Biochemist: The target is a DUF3305 domain-containing protein from Wenzhouxiangella.

Target sequence: MNIERYARRPMTVMMERTGTRWQVIGILPSPAAAAGQRRRELVRDGGDSCIYRWEGLELTLTPDACDDYWFNLTSAQPRLYVICQVDADGEPQPLRITADQDDSVAAEEVEELFYQAAMPASIVLWIKEYVATHYRPGPRKQKIKGKQGDKYRTPFDVKKP

Starting binder: DEEDIIRVFLASILYPYVEDDGVTEEELQQAFDDVAFQFRSYVEEQGEEEGASAEEVERRIRRLADIFKEIAVAAYAYYANR

Predicted complex (target, then binder):
């Protein structure tokens, strides 16, 4: 319990290539034994498309993003996001997985790609427990709204791209 | 073949669970439920992008459920005999 307030869960990312186009077709928990170095396996070569399984990725939760997790969890379709870096061959390499939509926006600012999938039910429950443990939405201790970007946010201010 | 893609996807997610001696039956069931839910969501989103009717999407989901039932039976049998 001293890895402080961070929580991690090993995750599998399934990616499909059709021609030159890539998409994520799955973001799912993996068993603990699948953890380790980030790695890829070709699991289907269908001529016109290929499917890869990526292991060694993690979904990490941090206490300071709990408002964002709660926003996601209460949306119509909770999502997970995988953020990818494009390698020298033009192929996306998944780097990190997040339940915080703001991380996907930040990825676009540095020209990283992101993909998304429906949040699995076990992850919904896990994040709900995390938020309940590490976030207490009491009026006085909750100042996250005041910490969004420094002081910009009128209709005539571009707050966030 | 679309069924082969579904089988490969399911096997790729579930295989590490059935091979791991430390995985409980409840964890295997949860893994199966997670993958089934997410894959249904994928099929629904694909249908929307293609402009498929609600009836066509429902037919795809029913076919998916049949394949998932087959795979679940096979995975559970393997787990029970490992």
């Amino acid at each position: 319990m001293n890895i402080e307030r961070y929580a991690r869960r090993p995750m599998t990312v399934m990616m499909e290539r059709t021609g030159t186009r890539w998409q994520v077709i799955g973001i799912l928990p993996s068993p603990a034994a699948a953890a380790g170095q980030r790695r890829r396996e070709l699991v289907r070569d269908g001529g016109d498309s290929c499917i890869y399984r990526w292991e060694g990725l993690e979904l990490t939760l941090t206490p300071d993003a709990c408002d964002d997790y709660w926003f996601n969890l209460t949306s119509a379709q909770p999502r997970l996001y995988v953020i990818c870096q494009v390698d020298a061959d033009g192929e996306p390499q998944p780097l990190r997985i997040t339940a915080d939509q703001d991380d996907s926006v930040a990825a676009e600012e540095v020209e990283e790609l992101f993909y998304q999938a429906a949040m699995p039910a076990s992850i919904v429950l896990w994040i709900k427990e995390y938020v309940a443990t590490h976030y207490r939405p009491g009026p006085r201790k909750q100042k996250i709204k005041g910490k969004q970007g420094d002081k910009y946010r009128t209709p005539f201010d571009v707050k966030k791209p | 073949d679309e069924e082969d893609i579904i089988r490969v996807f399911l096997a790729s997610i579930l295989y590490p669970y059935v091979e791991d001696d430390g995985v409980t039956e409840e964890e295997l069931q949860q893994a199966f439920d997670d993958v089934a839910f997410q894959f249904r969501s994928y099929v629904e989103e694909q249908g929307e992008e293609e402009g498929a009717s609600a009836e066509e999407v429902e037919r795809r989901i029913r076919r998916l459920a049949d394949i998932f039932k087959e795979i679940a039976v096979a995975a559970y049998a393997y787990y029970a005999n490992r």

Structural biologist: All structures and binding outcomes here are computed, not measured.

Biochemist: The binder's Glu49 has no steady target contact. Does Glu49→Ala strengthen binding?

Structural biologist: No, predicted binding stays roughly where it was. Alanine makes no lasting contact either.

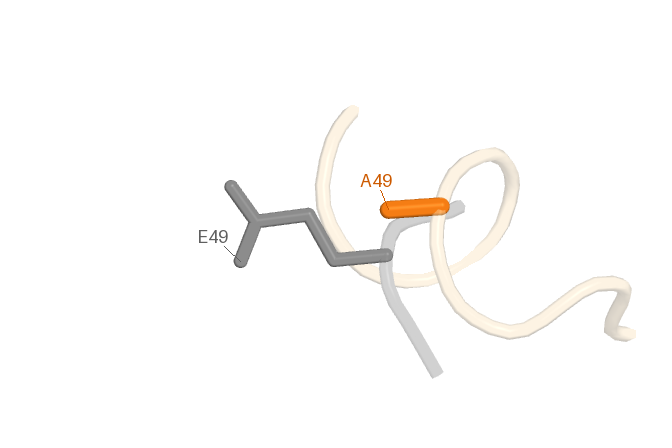
Glu49→Ala, with no target residue near enough to draw; close-ups show old side chains gray, new ones orange and target residues blue. Only one of the repeated predictions is pictured each time, with dashes for its possible hydrogen bonds; the text follows the consensus of the predictions, so the two can differ.

Biochemist: Next come Phe9→Glu, Gln38→Glu, Tyr42→Gln and Glu45→Leu. On the target, Phe9 lies against Met14, Ile25 and Gly26, Gln38 hydrogen-bonds to the Ile27 and Ala118 backbones, Tyr42 grazes Gln23, and Glu45 salt-bridges Arg79. Should I expect a boost?

Structural biologist: No, expect a steep decline, with no reliable docking. Burying charges against a largely nonpolar surface may be responsible.

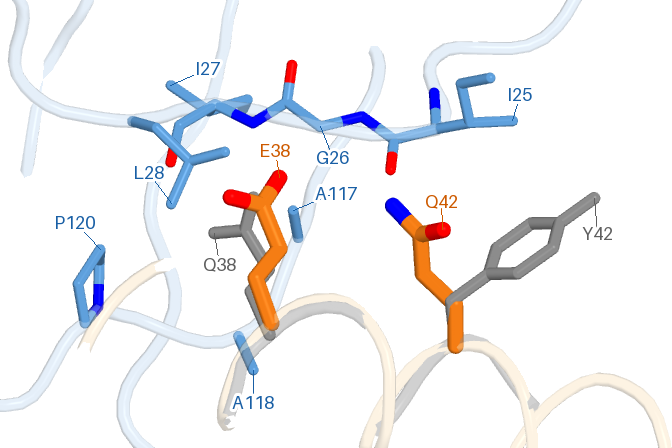
Gln38→Glu and Tyr42→Gln, laid onto the earlier pose, near target Ile27, Leu28 and Ala118.

Biochemist: Val8 contacts target Val43 and Arg44. Is Val8→Ile stronger or weaker than the working design?

Structural biologist: Neither, it is predicted about on par. Isoleucine's extra carbon finds no new partner.

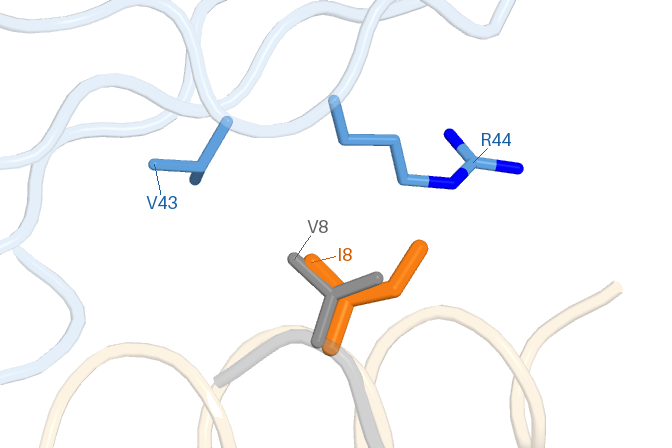
Val8→Ile beside target Val43 and Arg44.

Biochemist: Ile5 rests against target Arg44 and Ile51. Is the Ile5→Val candidate a better binder?

Structural biologist: No, they're modelled as on par. Valine keeps both contacts, so the starting binder remains the working design.

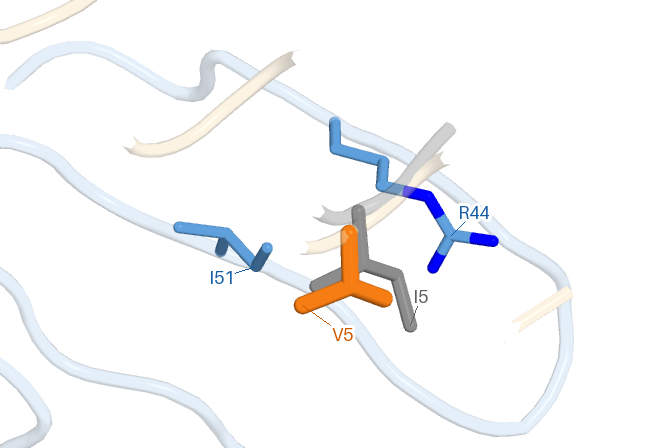
Ile5→Val beside target Arg44 and Ile51.

Biochemist: Identify the impact of Phe9→Lys, Pro16→Ile, Gln38→Met and Glu45→Arg. Pro16 touches target Pro31; the others hold the contacts I described.

Structural biologist: Predicted binding decreases sharply, and no placement is trustworthy. Lysine may suit the nonpolar patch poorly, and arginine could repel target Arg79.

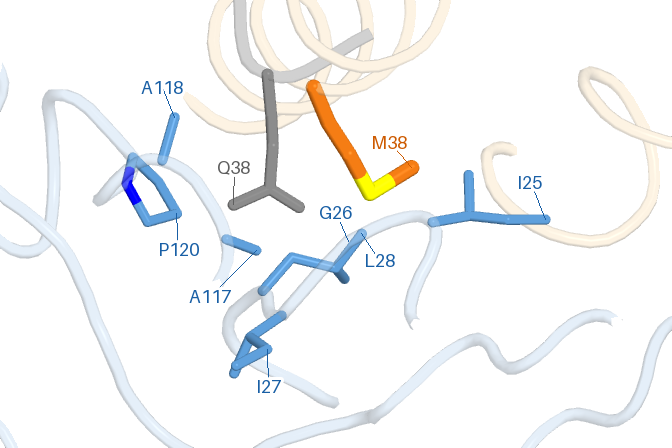
Gln38→Met near target Ile27, Leu28 and Ala118.

Biochemist: Do Phe9→Gln, Tyr17→Asn and Gln38→Asn strengthen the hold? Besides the Phe9 and Gln38 contacts, Tyr17 covers target Ser30 and Pro31 and hydrogen-bonds to the Pro29 backbone.

Structural biologist: No, predicted binding gets far weaker, without a dependable complex. Two aromatic rings give way to small amides, plausibly costing packing.

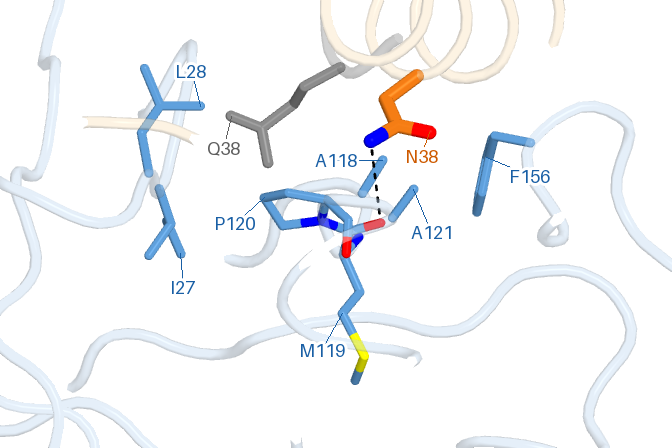
Gln38→Asn near target Ile27, Leu28 and Pro120.

Biochemist: Should I expect a boost from Asp4→Leu, Ile5→Leu, Pro16→Ala and Ser41→Asn? Asp4 and Ser41 skim target Arg44 and Ala118, respectively, while Ile5 and Pro16 sit as before.

Structural biologist: No, expect a decline. Leu4 meets target Arg44 and Asn41 hydrogen-bonds to target Gln77. However, Leu5 loses target Arg44, Ala16 scarcely reaches target Pro31, and binder Ser12 leaves target Met14. Looser first-helix packing may outweigh the gains.

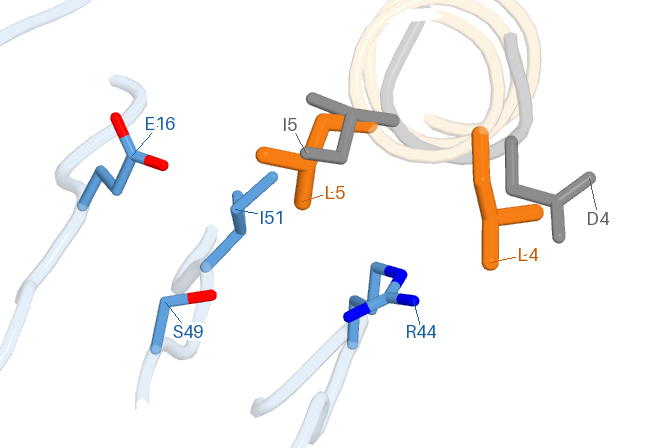
Ile5→Leu and Asp4→Leu near target Arg44 and Ile51.

Biochemist: From those same starting contacts, is Asp4→Ser with Ile5→Met, Pro16→Ala and Glu45→Ala stronger or weaker?

Structural biologist: Weaker, by prediction. Ser4 hydrogen-bonds to target Arg44 and Met5 reaches target Ile25, but the salt bridge disappears and binder Ser12 again leaves target Met14. No single mutation can be blamed.

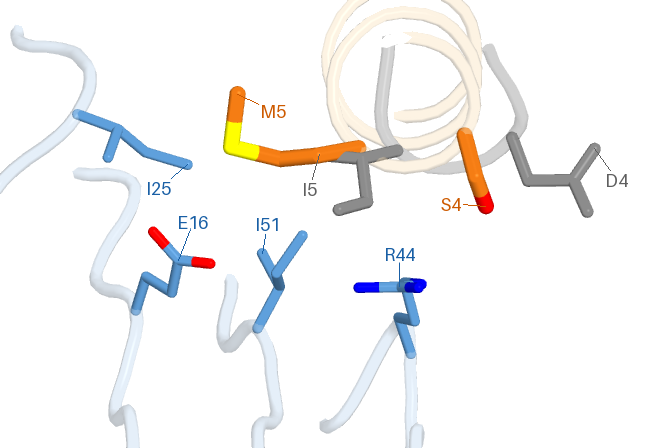
Ile5→Met and Asp4→Ser near target Ile25, Arg44 and Ile51.

Biochemist: Is Ile5→Glu with Gln38→Leu and Tyr42→Ser a better binder? That involves Ile5's packing, Gln38's hydrogen bonds and Tyr42's light touch.

Structural biologist: No, it's predicted to be much poorer. Glu5 salt-bridges target Arg44 but loses Ile51, Leu38 retains only target Leu28, and Ser42 has no steady partner. The binder shifts, pulling its Val8 off the target, so the new salt bridge apparently cannot replace the lost packing.

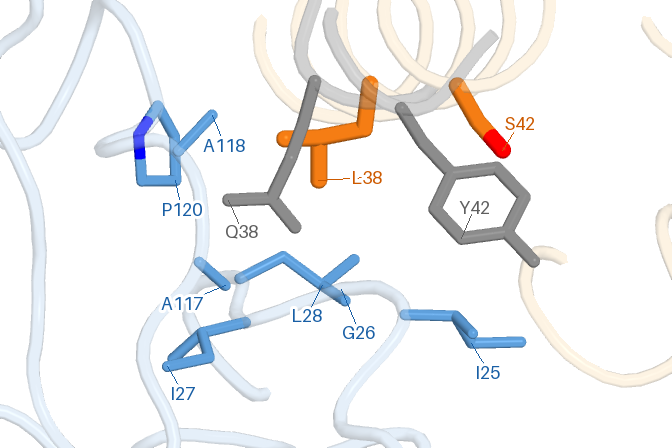
Gln38→Leu and Tyr42→Ser near target Ile25, Leu28 and Ala118.

Biochemist: Asp34 touches target Pro120 and hydrogen-bonds to the backbones of Ala121 and Ser122, plus the Ser122 side chain. Identify the impact of Asp34→Gly.

Structural biologist: Predicted binding drops steeply, with no credible docking. This lone mutation suggests an anchor: carboxylates suit exposed backbone amides near a helix's start. Glycine may also loosen the binder's second helix.

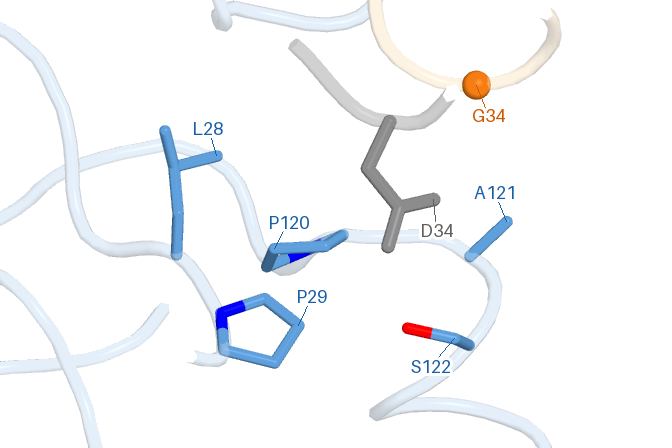
Asp34→Gly near target Pro120, Ala121 and Ser122.

Biochemist: Do Asp1→Gln, Pro16→Tyr and Asp34→Ile strengthen binding? Asp1 brushes target Arg44, Pro16 meets target Pro31, and Asp34 holds those hydrogen bonds.

Structural biologist: No, predicted binding gets far weaker, again without a reliable arrangement. Isoleucine favors helices more than glycine but cannot accept those bonds either, which fits the anchor idea, though the other mutations may contribute.

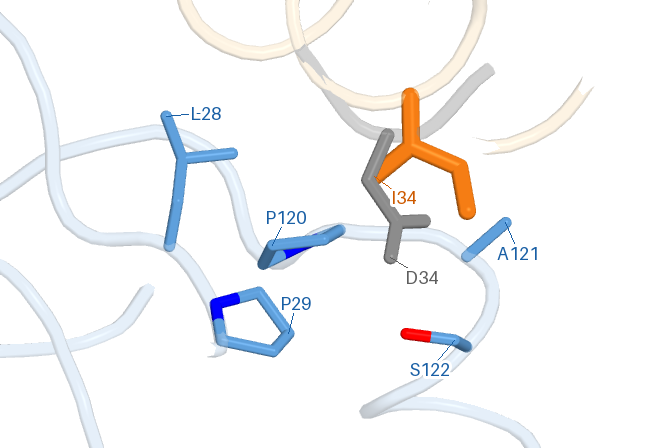
Asp34→Ile, laid onto the earlier pose, near target Pro120, Ala121 and Ser122.

Biochemist: Should I expect Tyr15→Leu, Val35→Ala, Glu45→Asn and Glu49→Ala to boost binding? Val35 contacts target Leu28, Glu45 pairs with target Arg79, and the others lack steady contacts.

Structural biologist: Yes, a boost is likely, and this becomes the working design. Ala35 only grazes target Leu28, Asn45 skims target Gln77 and Arg79, and binder Tyr42 gains a hydrogen bond to target Gln23. The salt bridge seems dispensable, but these contacts don't clearly explain the gain.

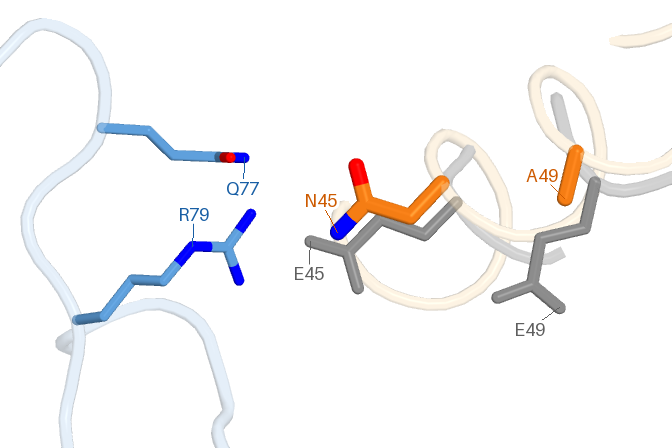
Glu45→Asn and Glu49→Ala, with target Gln77 and Arg79.

Biochemist: Is Tyr17→His with Gln38→Arg and Asn45→Gln stronger or weaker? Tyr17 covers the target's Pro29–Pro31 loop, Gln38 keeps its backbone bonds, and Asn45 makes glancing contacts.

Structural biologist: Far weaker in the prediction, with no convincing placement. Arginine may be too long and charged for the site beside target Leu28, though it isn't tested alone.

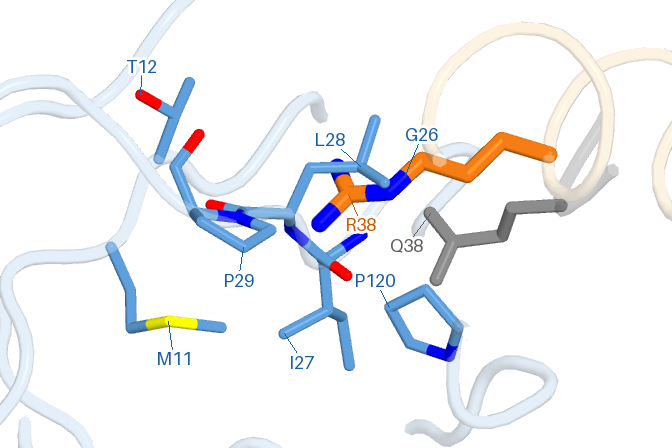
Gln38→Arg, laid onto the earlier pose, near target Ile27, Leu28 and Pro120.

Biochemist: Is Phe9→Met with Ile13→Thr, Phe37→Leu and Tyr42→Phe a better binder? On the target, Phe9 spans Met14, Ile25, Gly26 and Leu28, Ile13 contacts Thr12, Met14 and Leu28, Phe37 touches Pro120, and Tyr42 engages Gln23 and Ile25.

Structural biologist: No, it's predicted to be poorer. Met9 and Phe42 keep only target Ile25, and Thr13 only target Leu28, although Leu37 adds target Ala121. Binder positions 9, 12 and 13 all lose target Met14, and uncovering that greasy side chain may be the cost.

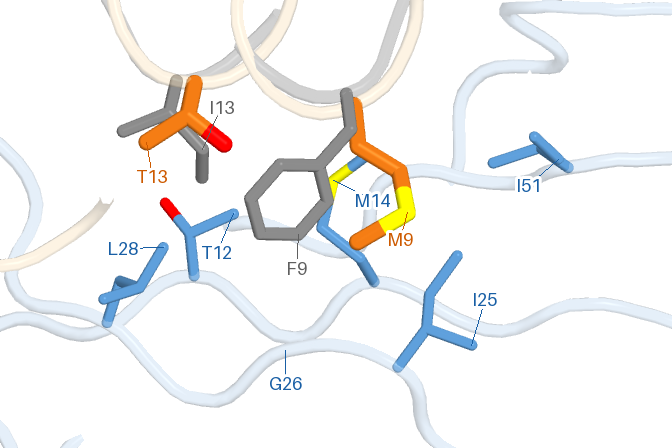
Phe9→Met and Ile13→Thr near target Met14, Ile25 and Leu28.

Biochemist: Identify the impact of Ser12→Thr, Tyr17→Trp and Phe37→Gly. Ser12 touches target Met14, and its backbone hydrogen-bonds to target Arg53. Tyr17 and Phe37 sit as before.

Structural biologist: Predicted binding is essentially unaffected. Thr12 adds packing with target Val43 and Arg53, Trp17 covers the loop without tyrosine's hydrogen bond, and Gly37 loses contact. Gains and losses may cancel, and the working design stands.

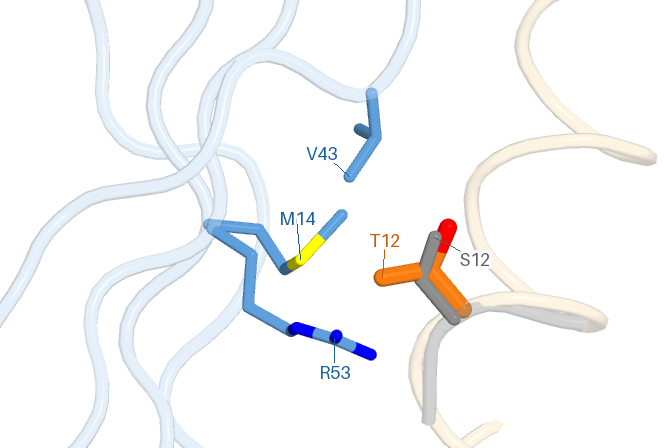
Ser12→Thr beside target Met14, Val43 and Arg53.

Biochemist: Do Gln30→Glu, Gln38→Val and Tyr42→Phe strengthen the hold? Gln30 touches target Ser122, Gln38 bonds to the target backbone, and Tyr42 bonds to target Gln23.

Structural biologist: Yes, predicted binding strengthens, and all three carry forward. Glu30 stays on target Ser122, Val38 nestles against target Leu28 and Pro120, and Phe42 lies along target Gln23, Val24 and Ile25. Binder Phe39 also reaches target Ile25. Compact nonpolar packing may outweigh the lost hydrogen bonds, though no mutation earns individual credit.

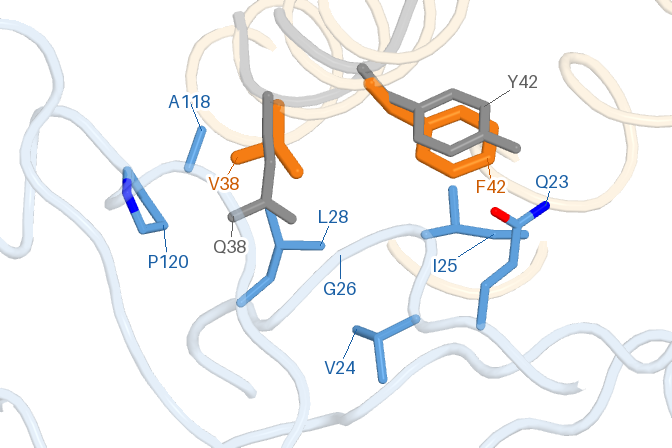
Gln38→Val and Tyr42→Phe near target Gln23, Ile25, Leu28 and Pro120.

Biochemist: Should I expect a boost from Ile5→Val, Pro16→Ala, Tyr17→Arg and Ser41→Trp? Ile5 contacts target Arg44 and Ile51, Pro16 and Tyr17 flank target Pro31, and Ser41 skims target Ala118.

Structural biologist: No, expect a large decline. Trp41 gains contacts around target Gln77, and Arg17 keeps the loop hydrogen bond. But Val5 loses target Arg44, Ala16 loses target Pro31, and binder Ser12 releases target Arg53. The first helix probably sits less securely.

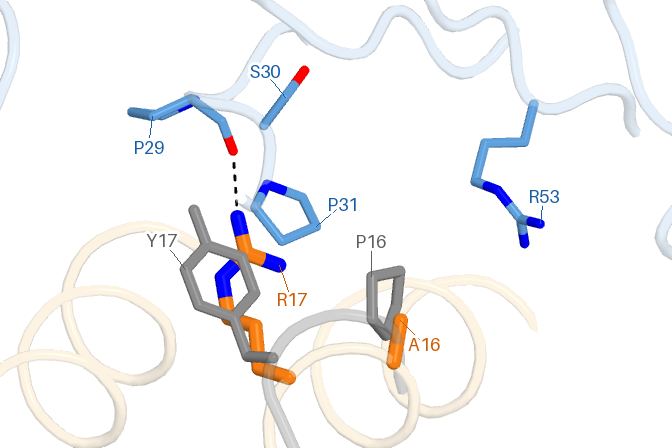
Tyr17→Arg and Pro16→Ala near target Pro29, Ser30, Pro31 and Arg53.

Biochemist: Phe9 now contacts target Met14, Ile25 and Leu28. Is Phe9→Ala stronger or weaker?

Structural biologist: Stronger, by prediction, so it is kept. Ala9 touches only target Ile25, but binder Ile5 trades target Arg44 for Glu16 and Ile25, and binder Val8 gains target Ile51. A small side chain may let the helix settle closer. So the ring is dispensable here, and its earlier replacements may have suffered from length, polarity or accompanying mutations.

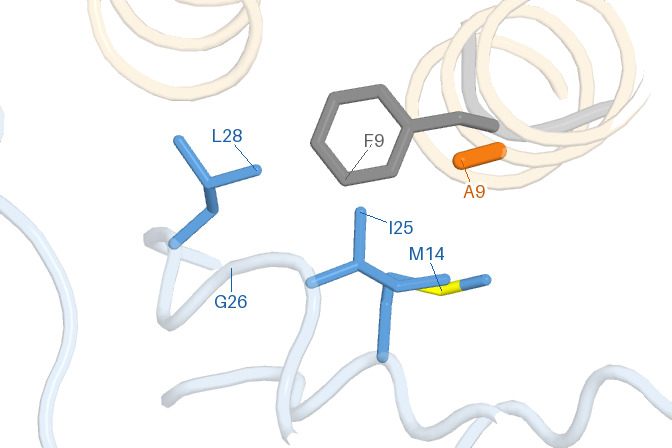
Phe9→Ala near target Met14, Ile25 and Leu28.

Biochemist: Which design is best overall?

Structural biologist: That last candidate, predicted to bind far better than the start, with a confidently modelled interface. It carries Phe9→Ala, Tyr15→Leu, Gln30→Glu, Val35→Ala, Gln38→Val, Tyr42→Phe, Glu45→Asn and Glu49→Ala.

Final binder: DEEDIIRVALASILLPYVEDDGVTEEELQEAFDDAAFVFRSFVENQGEAEGASAEEVERRIRRLADIFKEIAVAAYAYYANR

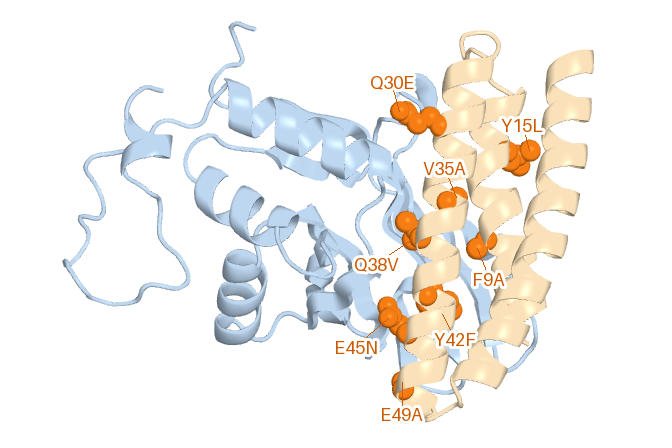
The final complex, with the target pale blue, the binder pale orange and side chains that differ from the start as orange spheres.

Biochemist: What does this target want from a binder?

Structural biologist: The predictions favor two helices covering the nonpolar patch around target Met14, Ile25 and Leu28, anchored by binder Asp34's hydrogen bonds to target Ala121 and Ser122.

On the binder's first helix, they favor isoleucine or valine at 5 and 8, alanine at 9, serine or threonine at 12, isoleucine at 13, and Pro16 with a large aromatic at 17 against the target's Pro31 loop. On the second, they favor compact Ala35 and Val38 alongside Phe39 and Phe42. A salt bridge from 45 appears unnecessary.

The clearest thing to avoid is losing Asp34. Candidates with long polar or charged residues at 9, charges at 38, or replacements for Pro16 also fare poorly in the predictions, though those mutations always come with others.